Designing a minibinder against bacterial ribosomal protein uL22

The target was uL22, a protein of the large subunit of the bacterial ribosome. The site was a largely helical surface and its adjoining loops, with a mixture of hydrophobic, polar and charged side chains.

Target sequence: MEAYAIHKNALIKPRLARMTMDLIRGKDVETARGILENTNTKASRLILKVLNSAVANAVNNNGANESELRISECYINPGPVYKRIKFASRGNVDRHDKRSSHITVKVTDDAKGVK

Starting design, a 70-residue minibinder: DFEEFIELAEEFLKLIKDRDYTEKDLNVINKFFYIYDRYEYGEISIDDPEVQKEVEEIEEEMEEIMEELQ

A model of the two together, with the target as the first chain:
């Protein structure tokens, strides 16, 4: 069984967020939470919220045992880029592109839970 | 150079990604992410001597762990 959660349009930069995802990819939920809780970045806080939502979906909707869940898939996709031009005083033009990210976390109990 | 610092950390993470992380791994990773996050949001300057000292310490710890893996 597999459950997931998505957070769209997060105002976080993809590079650090992808490094954070690489730390937790394939880990069990307990291990991933520990890593995210100790990292203390904006990306890790958002990813932790998405992981907790995916776990809640697995438990509430599918009756999964949280202790048997692991991350089956997690990734960052680029979201919309907000292209803004601000006019500074006296005719100067500032360009401020704001990057966003879509955060996806999927959890499963179907592998490696049997030993 | 701060970009070189980030590139070292990316290489470090690739080397350890398939193992169970040790306490040394997690400690240096957390130090790196703390610095990088604050740098990205403009909360620290790379010209600050305290920041430079911590970056050097993090680089040394990562290099030590990478040598142990080889």
């Amino acid at each position: 069984m597999e459950a997931y959660a998505i957070h769209k349009n997060a105002l976080i930069k993809p590079r650090l967020a992808r490094m954070t995802m690489d730390l937790i990819r394939g880990k069990d939920v307990e291990t991933a939470r520990g890593i995210l809780e100790n990292t203390n970045t904006k990306a890790s806080r958002l990813i932790l919220k998405v992981l907790n939502s995916a776990v809640a979906n697995a438990v509430n909707n599918n009756g999964a045992n949280e202790s048997e869940l692991r991350i089956s898939e997690c990734y960052i996709n680029p979201g919309p880029v907000y292209k803004r031009i601000k006019f500074a005083s006296r005719g100067n033009v500032d360009r401020h592109d704001k990057r966003s990210s879509h955060i996806t976390v999927k959890v499963t109990d179907d592998a490696k839970g049997v030993k | 150079d701060f970009e070189e610092f980030i590139e070292l950390a990316e290489e470090f993470l690739k080397l350890i990604k398939d193992r169970d992380y040790t306490e040394k791994d997690l400690n240096v990773i957390n130090k790196f992410f703390y610095i990088y996050d604050r740098y990205e949001y403009g909360e620290i300057s790379i010209d600050d001597p305290e920041v430079q000292k911590e970056v050097e310490e993090i680089e040394e710890e990562m290099e030590e762990i990478m040598e142990e893996l080889q």

At the site, target residues R15, L16, M19, T20, D22, L23, I35, N38, T39 and K42 lay in helices, and L11, I12, K13, K27, N40 and T41 in loops. Below, target residues are marked as such, and all others belong to the binder. Each variant was built on and compared with the template, the best design up to that point. All structures and outcomes were computed from predictions of the interface, and none was measured.

1. I6V made no appreciable difference in silico. In helix 1, I6 packed against target R15, and valine did the same with one carbon fewer, so that carbon apparently contributed little. The starting design remained the template.

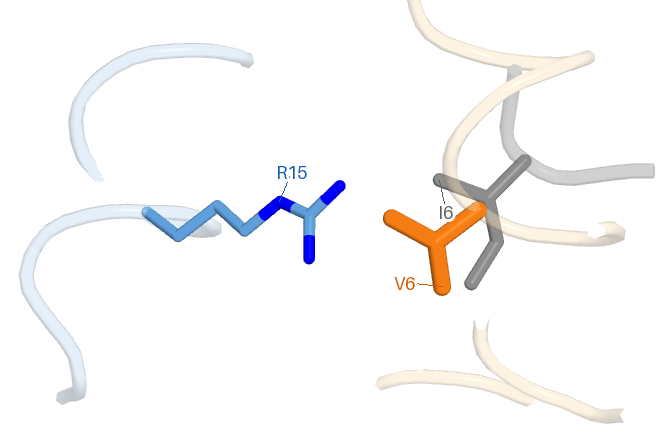
I6V beside target R15, with the old side chain in gray, the new one in orange and target residues in blue. Dashes in these pictures mark polar contacts in a single prediction; the text counts only contacts that most of the models share.

2. K17A was expected to be a stronger binder and became the template. The helix 1 lysine had only grazed target K27, whereas the alanine hydrogen-bonded to it through its own backbone. Removing a long, positive side chain beside another lysine may have eased repulsion and allowed a closer approach. Elsewhere, E40 gained a salt bridge with target K13.

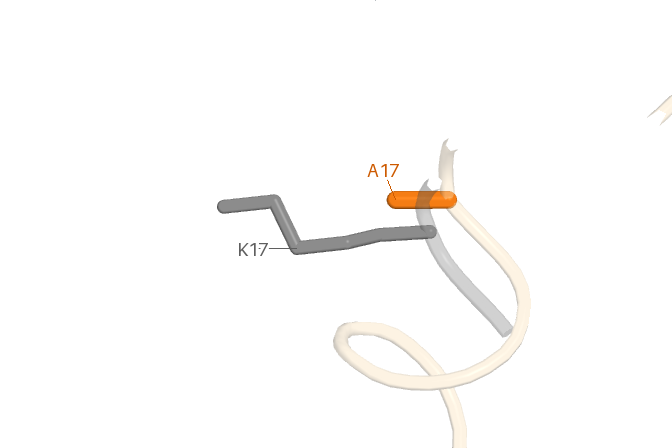
K17A, with no target residue near enough to be drawn.

3. L13V+Y21I+N30A outperformed the template in silico and replaced it. V13 in helix 1 kept the leucine's packing on target M19 and L23. In the loop, I21 still rested on target L23 and K27, but lacked the tyrosine's hydrogen bond to the backbone of target L23 and its contact with target I35. Position 30 in helix 2 stayed marginal. I16 now packed on target L23 and L26 on target I35, while Y36 left target M19 and the E40 salt bridge disappeared. Smaller side chains may have let neighbouring hydrophobic residues settle onto the target, though no single substitution could be credited.

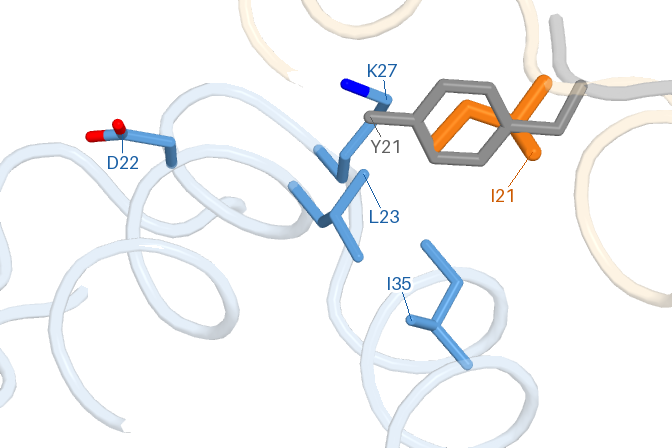
Y21I with target D22, L23, K27 and I35.

4. Y36K+D37E gave a predicted loss and was not kept. In helix 2, Y36 had packed on target L16, which the lysine hardly reached. E37 kept the aspartate's contact with target T41 and added a hydrogen bond to the backbone of target K42, but no longer touched target L16. F33 also lost target T20, and Y41 lost target K42. A flexible, charged side chain was plausibly a poorer cover for a leucine than an aromatic ring, although the two substitutions were not separated.

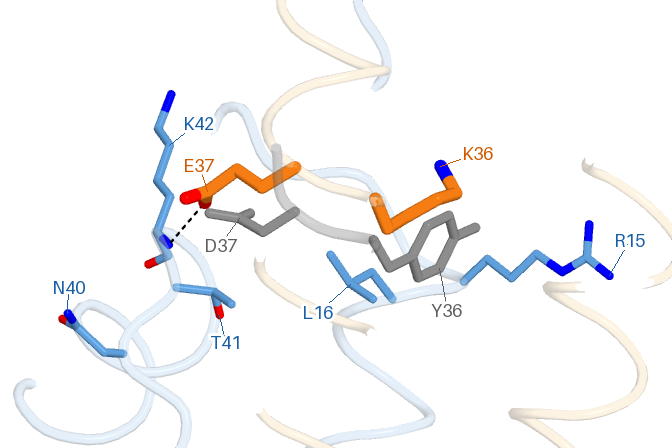
Y36K and D37E with target R15, L16, N40, T41 and K42.

5. E3D+F33Y underperformed in silico, so the template stood. D3 in helix 1 preserved the salt bridge with target R15. F33 in helix 2 had sat at the centre of the site, against target L16, M19, T20, L23, T39 and T41. Tyrosine hydrogen-bonded to target T20 and its backbone but gave up target M19 and L23, and Y41 again lost target K42. The likeliest reading was that the new polar bonds did not repay the lost hydrophobic packing.

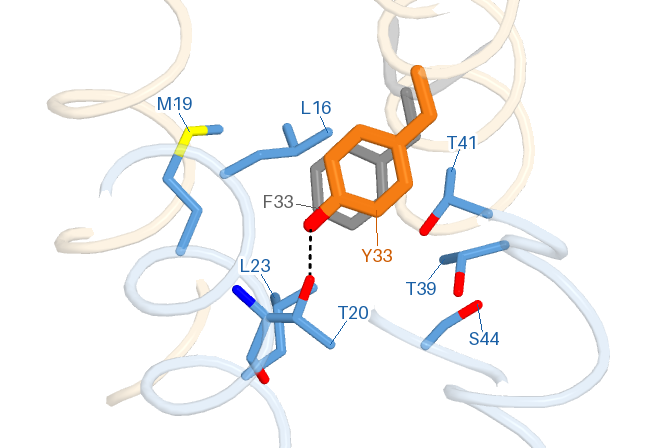
F33Y with target L16, M19, T20, L23, T39 and T41.

6. F33W+D37M was expected to be a much weaker binder and was dropped. Of the phenylalanine's partners, tryptophan retained only target L16 and T41, perhaps because the larger ring could not seat in the same space. M37 made no steady contact where aspartate had packed on those same target residues. Y41 lost target K42, and although E40 regained its salt bridge with target K13, this did not rescue the variant.

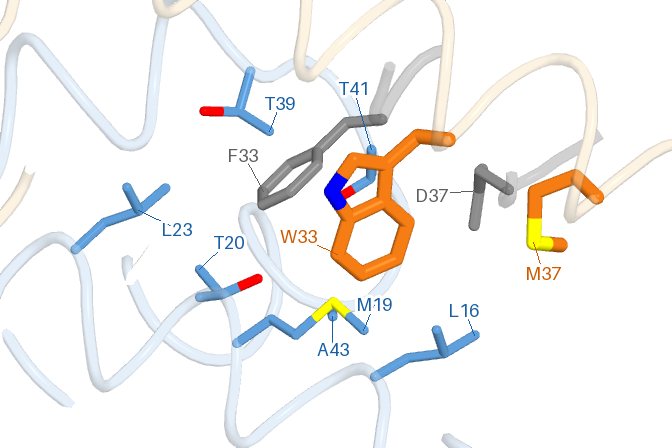
F33W and D37M with target L16, M19, T20, L23, T39 and T41.

7. I6V, tried on the current template, again left predicted binding about the same. Either branched side chain packed on target R15, and isoleucine was retained.

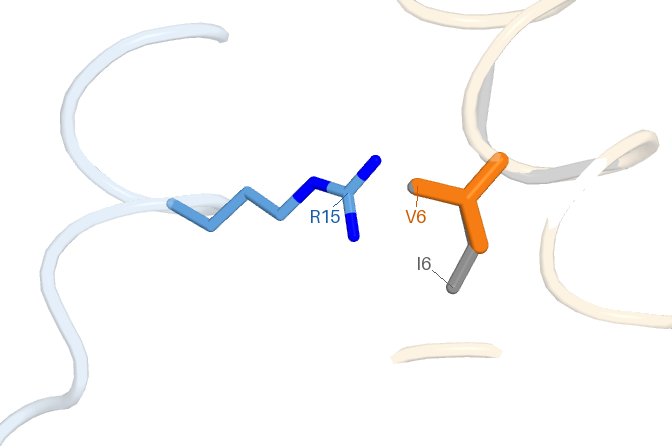
I6V beside target R15.

8. E4D was neutral in silico and was not carried forward. Neither acid at this helix 1 position made steady contact with the target, so shortening it had little to affect.

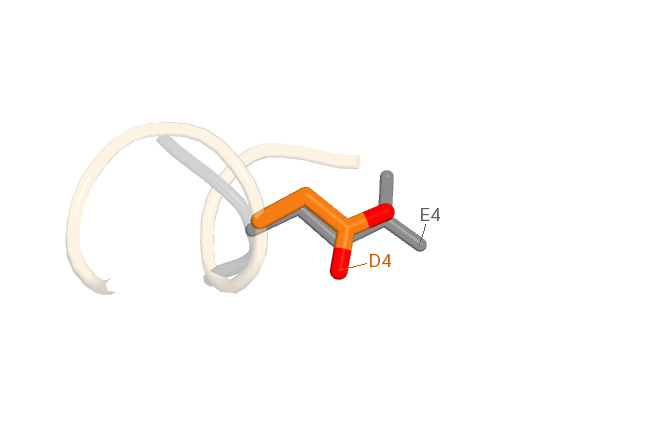
E4D, with no target residue within drawing range.

9. E10D+R19M brought neither a predicted gain nor a loss, and the template was unchanged. E10 in helix 1 had formed a salt bridge with target R15 and packed on target M19. The shorter aspartate did neither and lay near the like charge of target D22. Loop position 19 only brushed target K27, as arginine or as methionine. The contacts did not explain why the variant held level, though removing a positive charge near target K27 might have offset a cost at position 10.

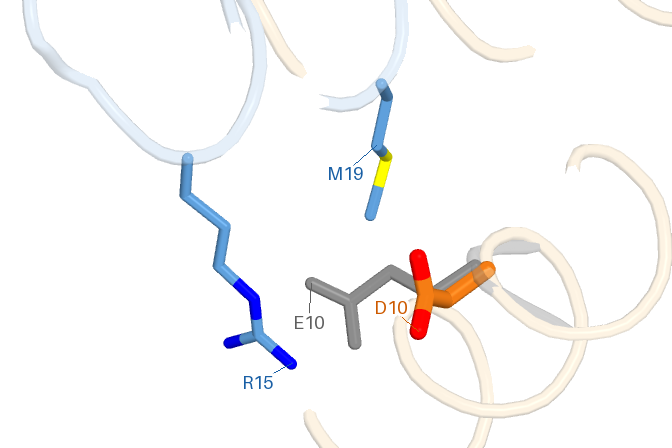
E10D with target R15 and M19.

10. F32Y produced a large predicted loss and was rejected. F32 in helix 2 had packed on target M19. With tyrosine, the complex could not be modelled confidently, so no new contacts could be read. The only difference was a hydroxyl group, which suggested that a polar ring tip was poorly tolerated here, either against the methionine or within the binder's own packing.

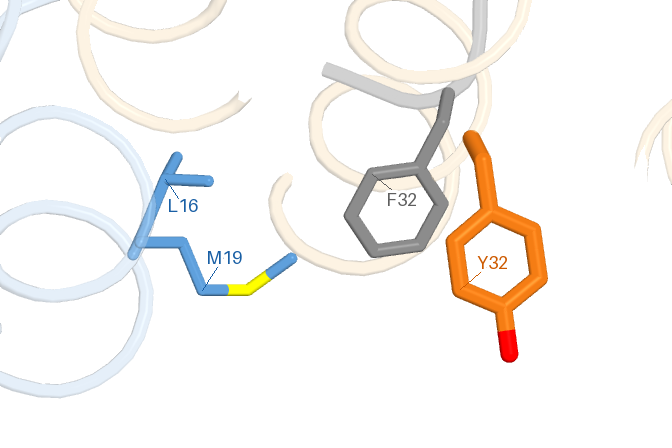
F32Y laid onto the template's pose, with target L16 and M19.

11. E3L+I6V+Y36N was expected to be a weaker binder and was set aside. Leucine could not make the salt bridge from position 3 to target R15 and scarcely touched it, while V6 packed there as usual. The small, polar N36 largely lost the tyrosine's hold on target L16. F33 also lost target T20, and D37 lost target T41. Since I6V alone had been neutral, the cost probably came from position 3, position 36 or both.

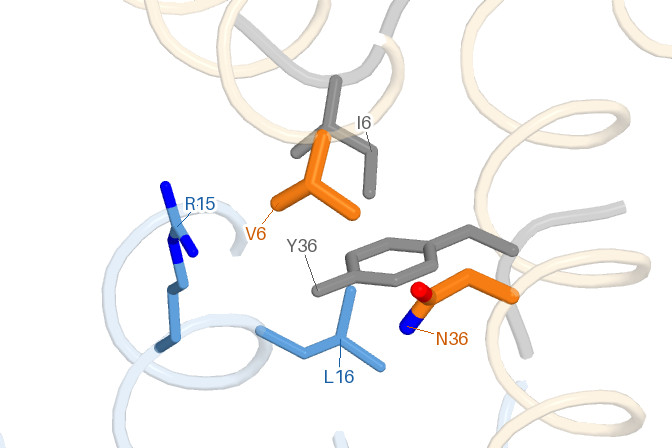
Y36N and I6V with target R15 and L16.

12. D37E+E40L delivered a predicted gain and became the template. The longer E37 hydrogen-bonded to the backbone of target K42 and this time kept both target L16 and T41. Further along helix 2, E40 had packed on target K13, and leucine covered both that residue and target L16. Y41 also came to rest on target K13. Leucine plausibly suited the nonpolar surface formed by the target leucine and the lysine's carbon chain. D37E had also been part of the loss in variant 4, so any benefit from it seemed to depend on its neighbours.

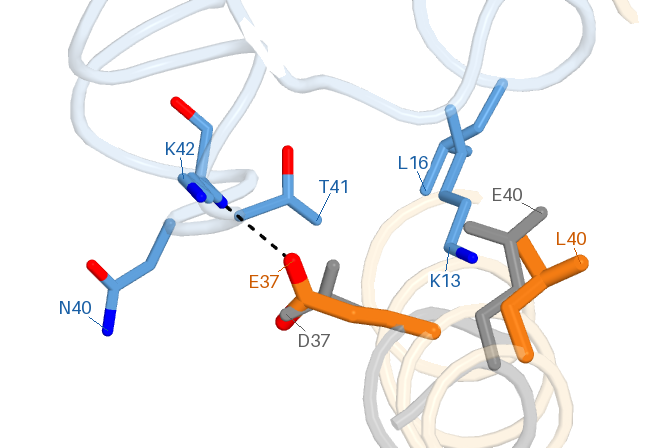
D37E and E40L with target K13, L16, N40, T41 and K42.

13. E7D+R19G outperformed the template in silico and was carried forward. E7 in helix 1 had made only glancing contact with target R15, but aspartate formed a salt bridge, joining E3 and E10 around that arginine. G19 remained marginal to target K27, and I29 lost its packing on target L23. The new ion pair was a plausible source of the gain, but glycine could also have helped by removing a positive charge or relaxing the loop.

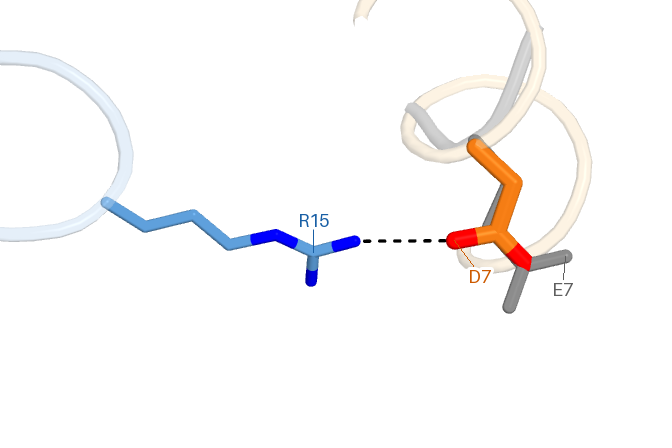
E7D beside target R15.

14. I29A+Y36L+I46A underperformed in silico and was not adopted. Alanine removed the faint contacts of I29, in helix 2, with target L23 and T39, and loop position 46 had no steady target contact in either form. L36 kept target L16 and added target M19, and V13 gained target D22, but F33 lost target T20 and L40 lost target L16. Hydrophobic contact at position 36 was thus not enough. The tyrosine may have helped position its neighbours, or trimming two isoleucines may have loosened the binder itself.

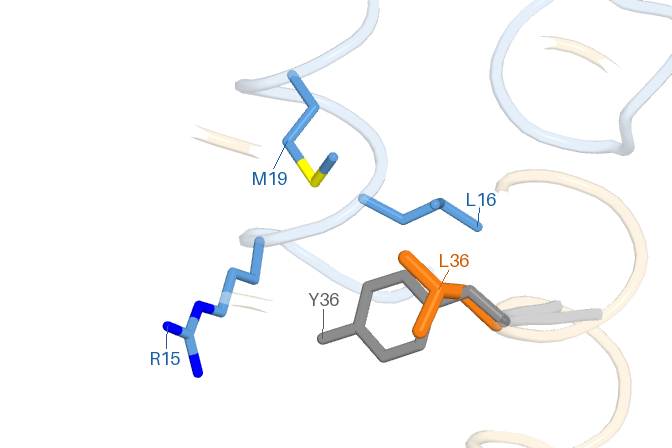
Y36L with target R15, L16 and M19.

15. With E10F+L26F+A30K the predicted loss was large, and the template stayed. F10 packed on target R15 and M19 but could not form the salt bridge. In helix 2, F26 extended the leucine's contact with target I35 to target N38 and T39, while K30, like alanine, only skimmed target N38. Y36 gained target M19, but I6 lost target R15, V13 lost target M19 and I21 lost target L23. The bulkier side chains may have propped helix 1 and the loop away from the target.

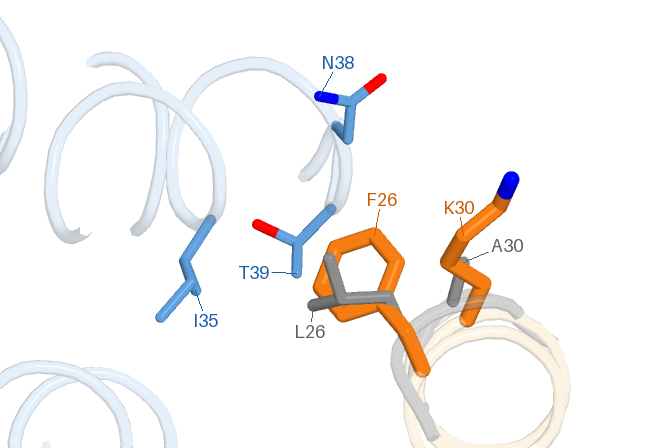
L26F and A30K with target I35, N38 and T39.

16. I6V was once more indistinguishable from the template in silico and was not kept. Valine still packed on target R15, now with D7 as its neighbour.

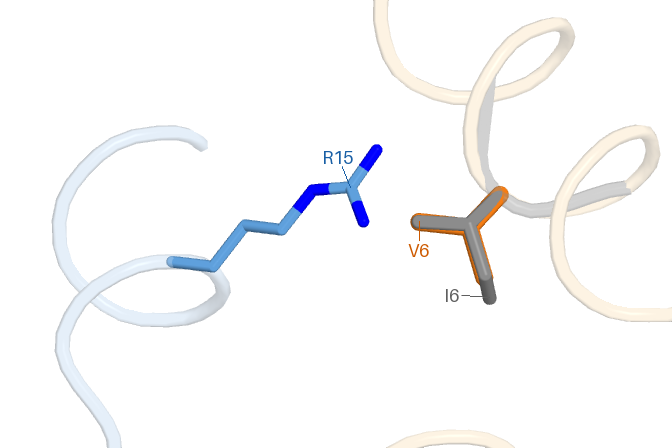
I6V beside target R15.

17. E10F+L40Q+Y41S was expected to be a far weaker binder and was discarded. F10 again packed on target R15 and M19 without a salt bridge. The polar Q40 kept target K13 but lost target L16, the small S41 lost the tyrosine's contact with target K13, and E37 also came away from target L16. Thinner cover at this end of helix 2 probably contributed. E10F was common to this variant and variant 15, which made it suspect, but it was never tested alone.

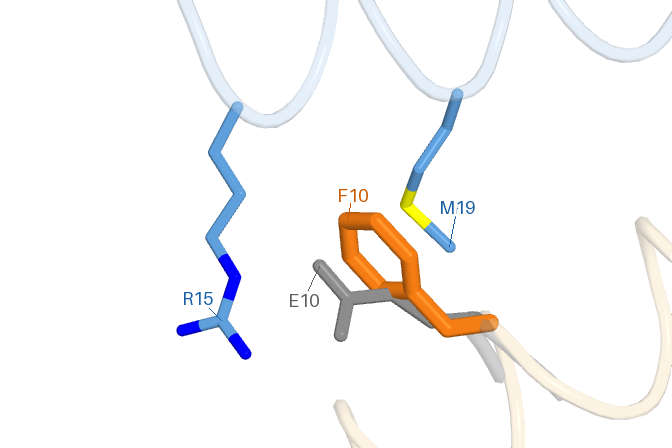
E10F with target R15 and M19.

18. V13I+L40V underperformed in silico and did not displace the template. I13 packed on target M19 and L23 just as valine had, while the shorter V40 kept target K13 but fell short of target L16. I29 gained target L23 and Y36 gained target M19, to no net benefit. As with glutamine, the lost reach from position 40 was a plausible cause, though crowding at position 13 could not be excluded.

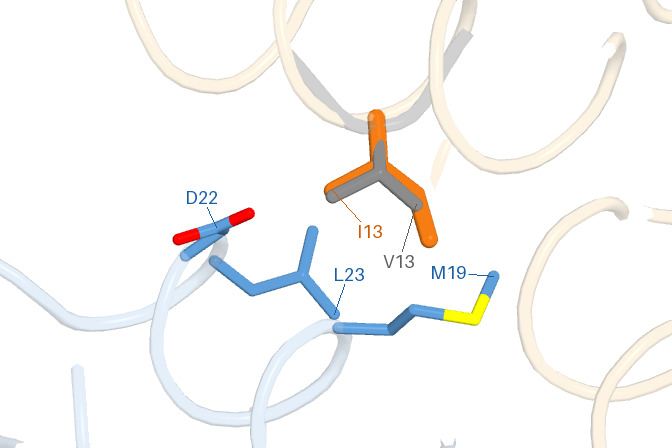
V13I with target M19, D22 and L23.

The best design overall was variant 13, which differed from the start by E7D+L13V+K17A+R19G+Y21I+N30A+D37E+E40L. It was expected to be a far stronger binder than the starting design, and its interface was modelled with confidence.

Final sequence: DFEEFIDLAEEFVKLIADGDITEKDLNVIAKFFYIYERYLYGEISIDDPEVQKEVEEIEEEMEEIMEELQ

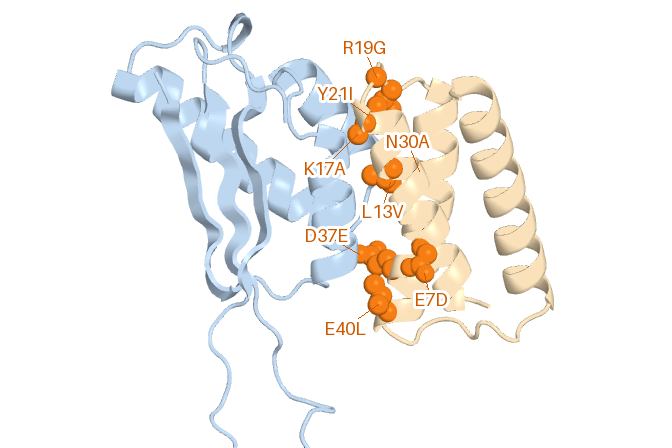
The whole final complex, with the target in pale blue, the binder in pale orange and the side chains that differ from the start as orange spheres.

The predictions favored a hydrophobic centre over target L16, M19 and L23, carried by F33 with F32 beside it. Compact nonpolar side chains at positions 13, 16 and 21 covered target L23, L26 met target I35, and alanine at position 17 suited the approach to target K27. At the other end of the patch, the favored combination was Y36 on target L16, L40 spanning target K13 and L16, Y41 on target K13, and E37 reaching the backbone of target K42. Target R15 was best served by acids at positions 3, 7 and 10, with either isoleucine or valine at position 6, although a variant lacking the position 10 salt bridge held level.

The clearest thing to avoid was tyrosine at position 32. The predictions also disfavored variants with tyrosine or tryptophan at position 33, phenylalanine at position 10, any tested replacement of Y36, or a shorter or polar side chain in place of L40, though each of these came with other substitutions. Overall, they favored snug nonpolar packing flanked by well-placed acids, and added bulk or hydrogen bonds did not pay when that packing was lost.